# Mutating a minibinder against a GCN5-related N-acetyltransferase

An aspartate, paired with a glutamate on a helix rich in leucine and alanine, marks the site examined here on a GCN5-related N-acetyltransferase from Paraburkholderia. All structures and binding changes are computed, and none is confirmed by measurement.

Target: MRVSVGCEDPCTQDAQLLLDECAATLALYSGDGGQSRFRLEEVCSARGAFVVARTRQGAPLGCGAFRRFDYGVAELMRIYCRRESGGAGQAILDMLETEAMTAGYRTLIAQTNDLNRRALAFFERHGFEQIEPVGASMHRANVLCFARDIAAQRDGDPAASKHADTDPAGRGESR

Starting binder: MKREEKRRILIRILIRKAEKYGLDYEIEQRIRRILLRLLDEDEFEDYTEKEFEQLVENLIAFFKKKRKR

Backbone model:
């Protein structure tokens, strides 16, 4: 199944439902749903982005976002795909990477709970490498950090991307 | 456990915990919609009732902190 991914307003009803579902899946791994906080003002700024993946008929399949983390560094947040989304995770990541490159970022980072094995596998599968904790995660146990250089991305050819079935709620994150 | 049984268990747990923690109606309804949505997505295939209890507890904590009131 082909999906389309585009930038969308995170305040819409579809977006809010996707974000709530994402937060609920994060709660599976910690009592407060993780240590990262999702702030709309950072995602809505000129330095951030929010995207939604949809079927050809317009049904929402998943979402993702980034915010500015540091000079040249964007942090991926709230990447979430509904079950049966077929490749939506890869498509969301590709769009976020494109938006980040257009905005001038050179590096994508992500932070996730070390119990979230599906998210860990997702980032590793998509060419992210584990890095030393950064920013606030330097002081938080149980958070792992990942990074991917997008300024030199041409070696990583998008056609080599994996996780055609990177699974949102059902296959990427449930146990 | 069948999906309808899981639904019944989740709703009973949510109602009980909503009363226990004094959840306002908006937060309770939001959690209810999310739980039912994720149940329809088969997110809880292997959960026991005790795990459902902990899940609802975690969601309550998460949404109360997100609301910041």
């Amino acid at each position: 199944m082909r999906v389309s991914v585009g930038c969308e307003d995170p305040c819409t009803q579809d977006a809010q439902l996707l974000l709530d579902e994402c937060a609920a899946t994060l709660a599976l791994y910690s009592g407060d749903g993780g240590q990262s906080r999702f702030r709309l003002e950072e995602v809505c700024s000129a330095r951030g982005a929010f995207v939604v993946a949809r079927t050809r008929q317009g049904a929402p399949l998943g979402c993702g976002a980034f915010r500015r983390f540091d000079y040249g560094v964007a942090e991926l947040m709230r990447i979430y795909c509904r079950r049966e989304s077929g490749g939506a995770g890869q498509a969301i990541l590709d769009m976020l990477e494109t938006e980040a490159m257009t905005a001038g970022y050179r590096t994508l980072i992500a932070q996730t709970n070390d119990l979230n094995r599906r998210a860990l596998a997702f980032f590793e599968r998509h060419g992210f490498e584990q890095i030393e904790p950064v920013g606030a995660s330097m002081h938080r146990a149980n958070v792992l950090c990942f990074a991917r250089d997008i300024a030199a991305q041409r070696d990583g050819d998008p056609a080599a991307s994996k996780h055609a079935d990177t699974d949102p709620a059902g296959r990427g994150e449930s146990r | 456990m069948k999906r309808e049984e899981k639904r019944r268990i989740l709703i009973r747990i949510l109602i009980r915990k909503a009363e226990k923690y004094g959840l306002d109606y908006e937060i309770e309804q939001r959690i209810r919609r999310i739980l039912l949505r994720l149940l329809d997505e088969d997110e809880f295939e292997d959960y026991t009732e005790k795990e459902f209890e902990q899940l609802v507890e975690n969601l309550i904590a998460f949404f109360k902190k997100k609301r910041k009131r």

The 69-residue starting binder, which the model cannot place reliably on the target, is the first baseline. Each mutant is compared with the baseline, the best design so far. Mutations always refer to the binder.

## R37I and E41P

With R37I and E41P, predicted binding stays about where it was. Removing these charges from helix 2 leaves the placement uncertain, and neither mutation is kept.

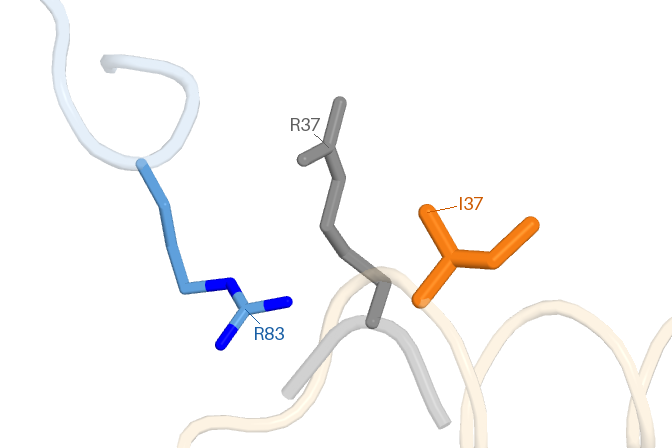
R37I near target Arg83, with the old binder overlaid on the new pose, the old side chain gray, the new one orange and target residues blue. Only one of the repeated predictions is pictured each time, with dashes for its possible hydrogen bonds; the text goes by what most predictions agree on, which may be fewer bonds.

## F44R, A61D and F62Y

According to the model, F44R, A61D and F62Y together increase binding. Tyr62, on helix 3, hydrogen-bonds to target Asp20 and rests against Ala23 and Gln35. Binder Arg44, in a loop, and Asp61 make no lasting target contact, so the tyrosine is the likeliest contributor, though it is not isolated here. All three enter the baseline.

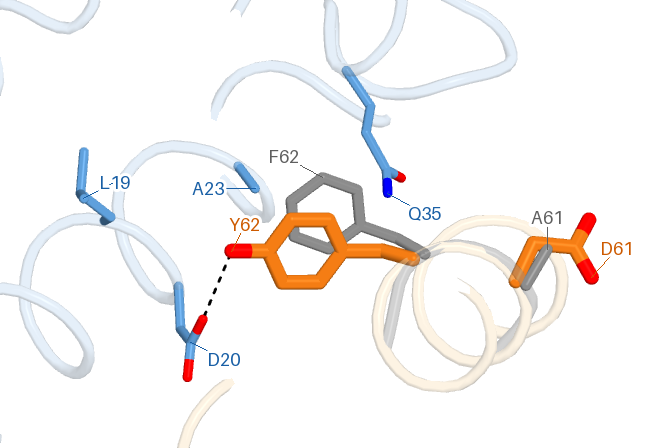
F62Y and A61D near target Asp20, Ala23 and Gln35, with the old binder overlaid.

## R37Y

Swapped into the baseline, R37Y impairs predicted binding. Arg37 forms salt bridges with target Glu21 and Glu84, despite lying near the target's positive Arg82. Neutral tyrosine cannot replace those bridges, which may explain why the pose becomes uncertain. Arginine stays.

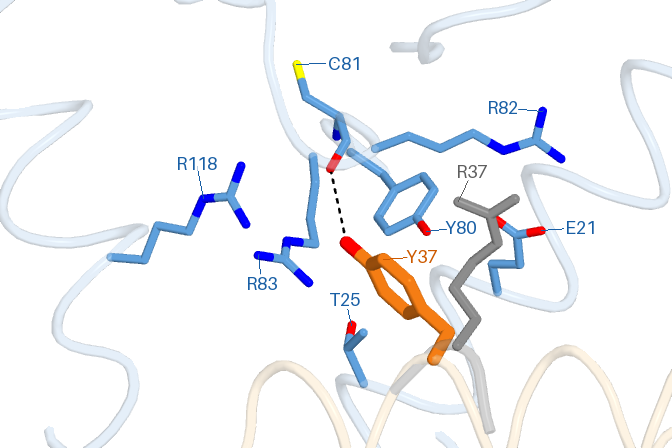
R37Y near target Glu21, Tyr80 and Arg82.

## L38D and K66L

For L38D with K66L, computed binding gets far worse. Leu38 lies against target Thr25, while Lys66, on helix 3, hydrogen-bonds to target Gln16 and pairs with Asp20. The mutant puts charge at a nonpolar contact and removes it from a salt bridge. Either could cause its loss of a defined pose, and both are dropped.

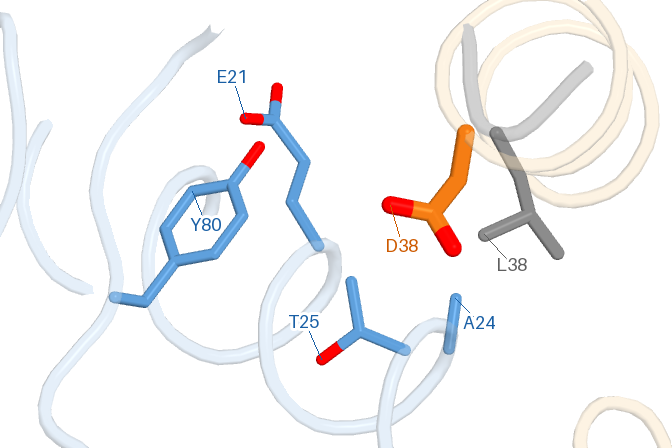
L38D near target Glu21, Ala24 and Thr25, overlaid on the earlier pose.

## I34V and L59E

The model indicates that I34V and L59E decrease binding. Ile34, on helix 2, touches target Asp20, and Leu59, on helix 3, covers target Ala24. A shorter side chain and a new acid near an acidic surface could each unsettle the now uncertain pose. Neither is retained.

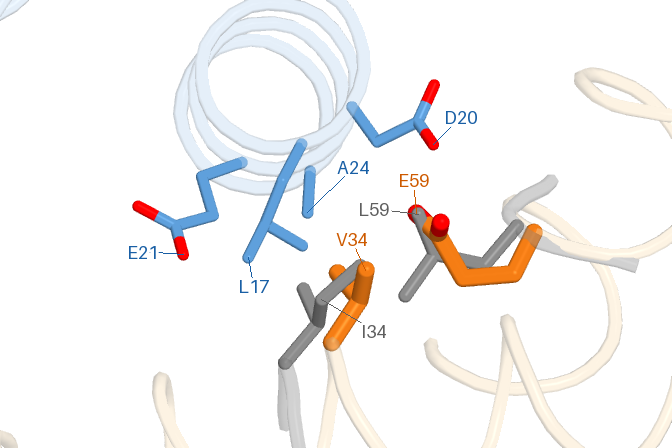
I34V and L59E near target Leu17, Asp20, Glu21 and Ala24.

## R37Q and Y62G

Introduced together, R37Q and Y62G severely impair predicted binding. Glutamine lacks the charge that pairs with target Glu21 and Glu84, and glycine has no side chain to reach Asp20. No reliable placement emerges, and the baseline stands.

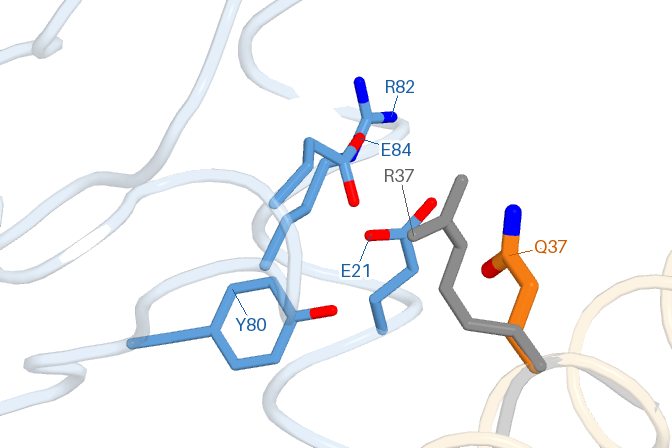
R37Q near target Glu21, Arg82 and Glu84, overlaid on the earlier pose.

## L38Y and F63M

With L38Y and F63M, modelled binding is much worse. Tyrosine may be too bulky for leucine's place beside target Thr25, while methionine removes a helix 3 ring that touches target Asp20. The pose is too uncertain to separate these effects, and both are discarded.

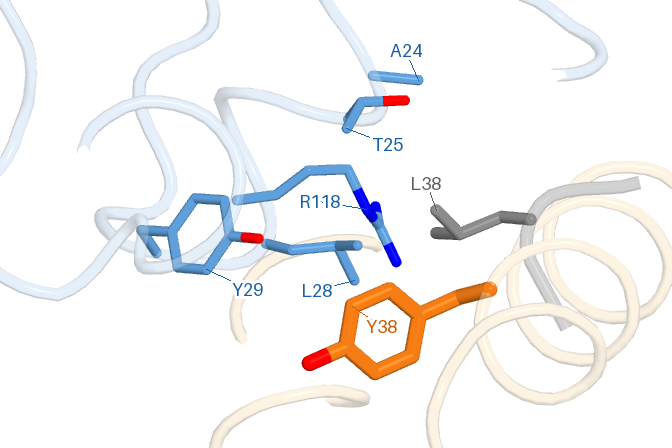
L38Y near target Ala24, Thr25 and Leu28.

## N58G

According to the model, N58G increases binding. Asn58, on helix 3, hydrogen-bonds to the backbone of target Ala27 and touches Gly31, whereas glycine only grazes Ala27 and Gly33. Binder Leu55 now reaches target Ala24, suggesting that the helix settles closer, although Arg37 loses its bridge to target Glu84. Gly58 joins the baseline.

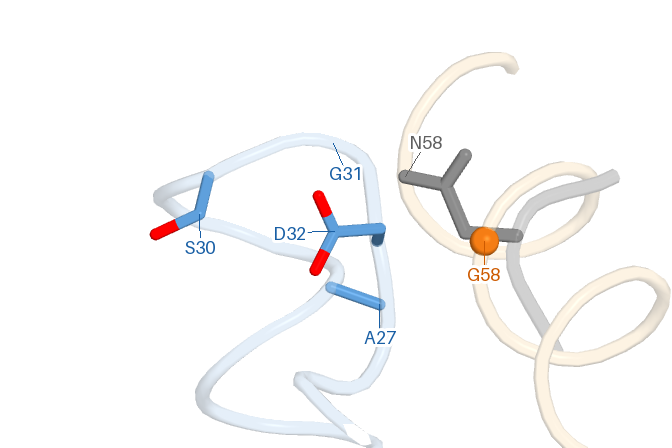
N58G near target Ala27 and Gly31.

## E41Q and Q54R

Added to the baseline, E41Q and Q54R boost predicted binding. Gln41 preserves the glutamate's hydrogen bonds to target Tyr80 and the Arg83 backbone. Arg54, on helix 3, keeps the contact with target Gly31 and adds a hydrogen bond to the Leu28 backbone. Binder Arg37 also regains target Glu84. Both mutations are kept, with their separate contributions unresolved.

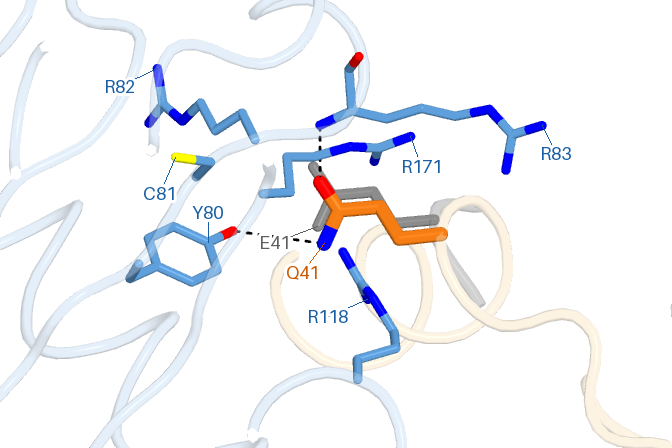
E41Q near target Tyr80, Arg82 and Arg83.

## R30N, L55I and F63R

For R30N, L55I and F63R, computed binding gets far worse. Position 30, on helix 2, only brushes target Asp20 before and after. Leu55 spans target Ala24, Ala27 and Leu28, but the β-branched isoleucine reaches only Leu28. Arg63 gains a salt bridge to target Asp20, which apparently cannot offset the lost packing. None is kept.

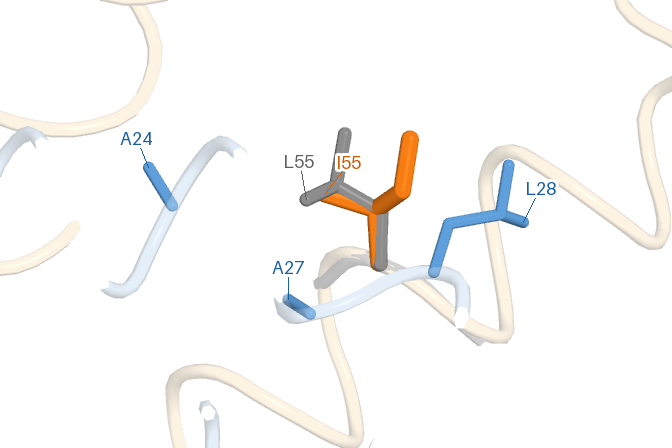
L55I near target Ala24, Ala27 and Leu28.

## L55F

The model finds that L55F decreases binding. Phenylalanine covers the same target Ala24, Ala27 and Leu28 as leucine. Binder Leu38 gains contact with target Thr25 and Arg37 loses Glu84, but these changes do not clearly explain the result. The baseline keeps leucine.

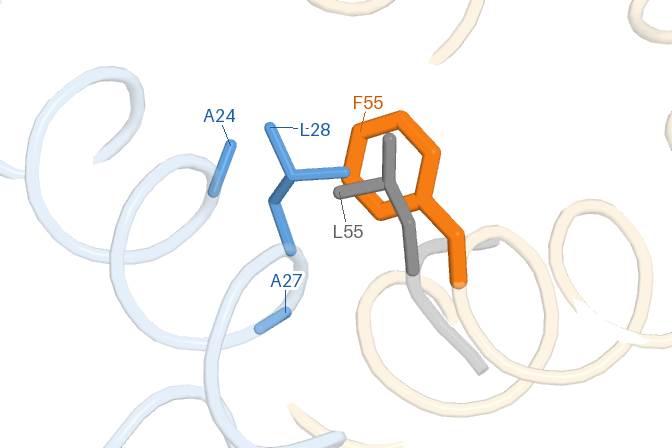
L55F near target Ala24, Ala27 and Leu28.

## L59F

Swapped in alone, L59F boosts predicted binding. Leucine touches only target Ala24, whereas the ring extends to Asp20 and Ala23, probably because the small alanines leave it room. Binder Ile34 and Leu38 also reach target Leu17 and Leu28, respectively. Phe59 is adopted, although Gln41 and Arg54 each give up a hydrogen bond.

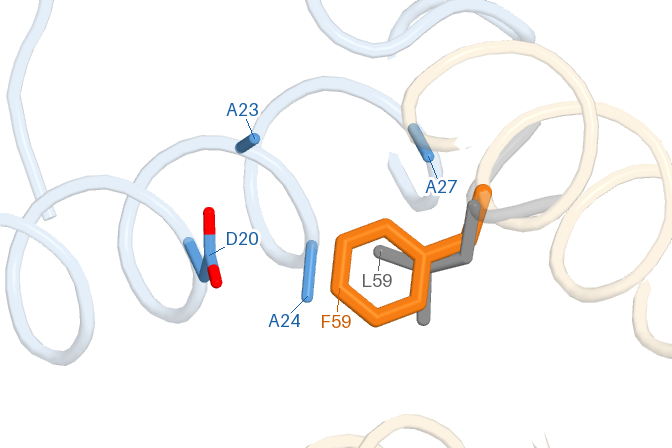
L59F near target Asp20, Ala23 and Ala24.

## R30H, D40N and E43D

With R30H, D40N and E43D, modelled binding stays about the same. Position 30 trades a salt bridge to target Asp20 for a hydrogen bond. Asn40, on helix 2, loses a backbone hydrogen bond to target Arg83, while the loop residue Asp43 gains a salt bridge to it. These exchanges may cancel, and the baseline is unchanged.

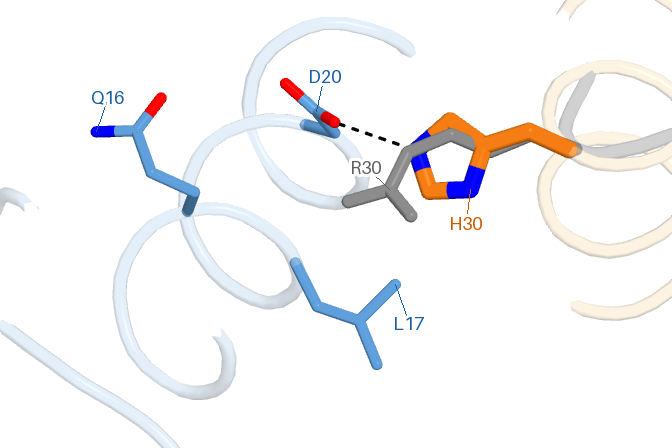
R30H near target Gln16, Leu17 and Asp20.

## Y62F

According to the model, Y62F sharply decreases binding. Only the hydroxyl is removed, yet the binder no longer has a dependable pose. This points to the hydrogen bond with target Asp20 as an anchor that the ring alone cannot replace. Tyrosine stays.

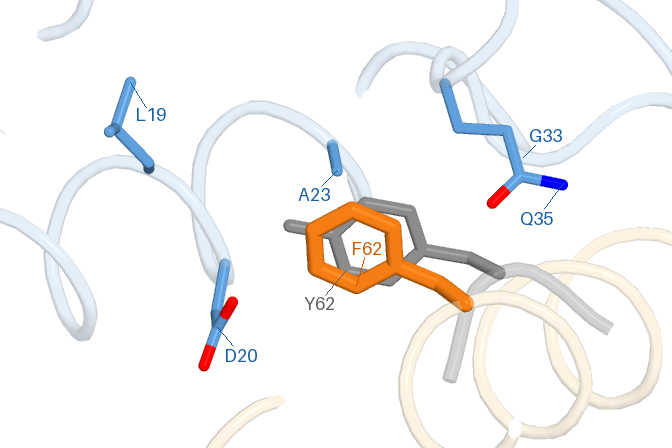
Y62F near target Asp20, Ala23 and Gln35.

## L38V and E53Y

Placed in the baseline, L38V and E53Y impair predicted binding. Valine keeps target Ala24 and Thr25 but exchanges Leu28 for Glu21. Position 53, on helix 3, makes no persistent target contact in either form. The binder shifts and Tyr62 loses its hydrogen bond to target Asp20, a plausible cause of the decline. The pair is not kept.

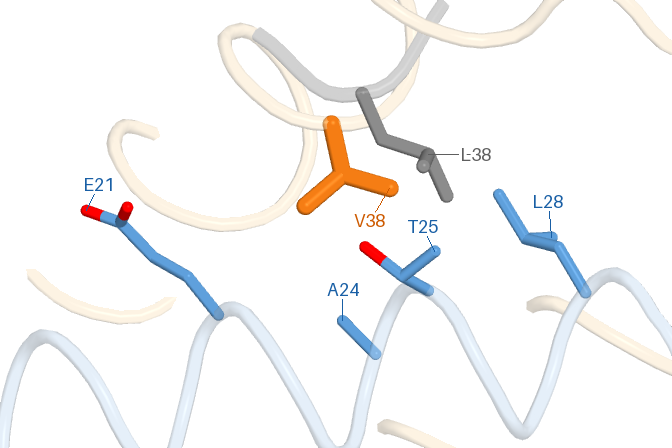
L38V near target Glu21, Ala24, Thr25 and Leu28.

## L38V and L55F

For L38V with L55F, computed binding gets better. Val38 again exchanges target Leu28 for Glu21, while Phe55 covers Ala27 and Leu28 and adds Ala24. Binder Gln41 recovers its hydrogen bond to target Tyr80, and the loop residue Asp42 hydrogen-bonds to target Tyr29. Each mutation appeared in a poorer mutant earlier, so context seems to matter: the smaller valine may accommodate the ring, and Phe59, absent when L55F was first tried, may help. Both are kept.

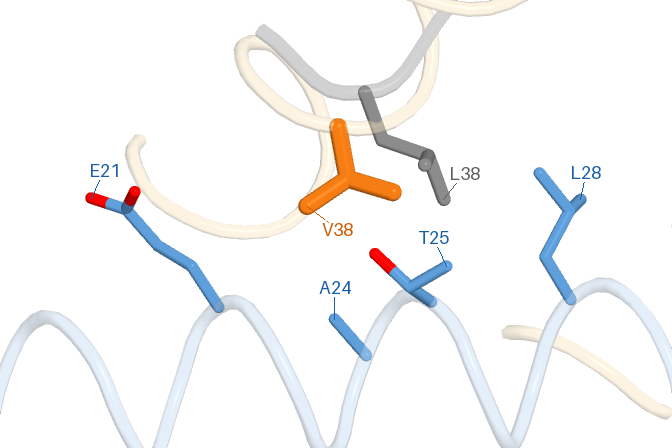
L38V near target Glu21, Ala24, Thr25 and Leu28.

## The resulting design

The best design carries L38V, E41Q, F44R, Q54R, L55F, N58G, L59F, A61D and F62Y. It has a confidently modelled interface and is predicted to bind far better than the start.

Final binder: MKREEKRRILIRILIRKAEKYGLDYEIEQRIRRILLRVLDQDEREDYTEKEFERFVEGFIDYFKKKRKR

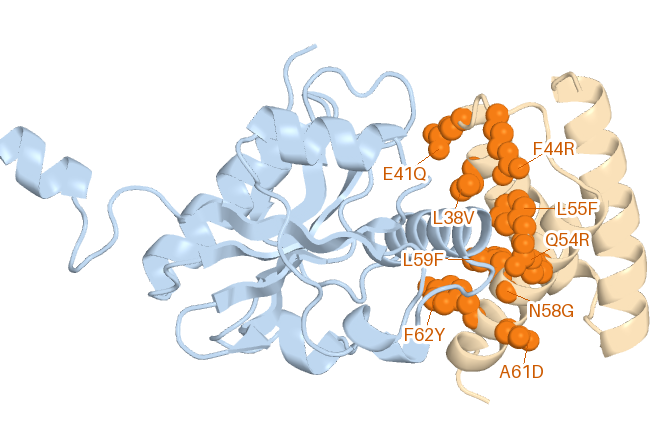
The final complex, with the target pale blue, the binder pale orange and side chains that differ from the start as orange spheres.

## What the target favors

The predictions favor polar partners for the target's acidic pair. Target Asp20 takes a hydrogen bond from binder Tyr62 and a salt bridge from Lys66, while target Glu21 pairs with binder Arg37. The tyrosine hydroxyl has the clearest support.

Along target Ala23, Ala24, Thr25, Ala27 and Leu28, they favor nonpolar side chains fitted as a group: phenylalanine at binder position 59, phenylalanine at 55 paired with valine at 38, and glycine at 58. Binder Ile34 extends this surface toward target Leu17. At the edges, binder Gln41 and Asp42 hydrogen-bond to target Tyr80 and Tyr29, respectively, and binder Arg54 rests against target Gly31.

The predictions argue against removing the hydroxyl at binder position 62 or the charge at 37. Acids at 38 or 59, tyrosine at 38, isoleucine at 55 and leucine at 66 are also best avoided, although each was tested only alongside other mutations.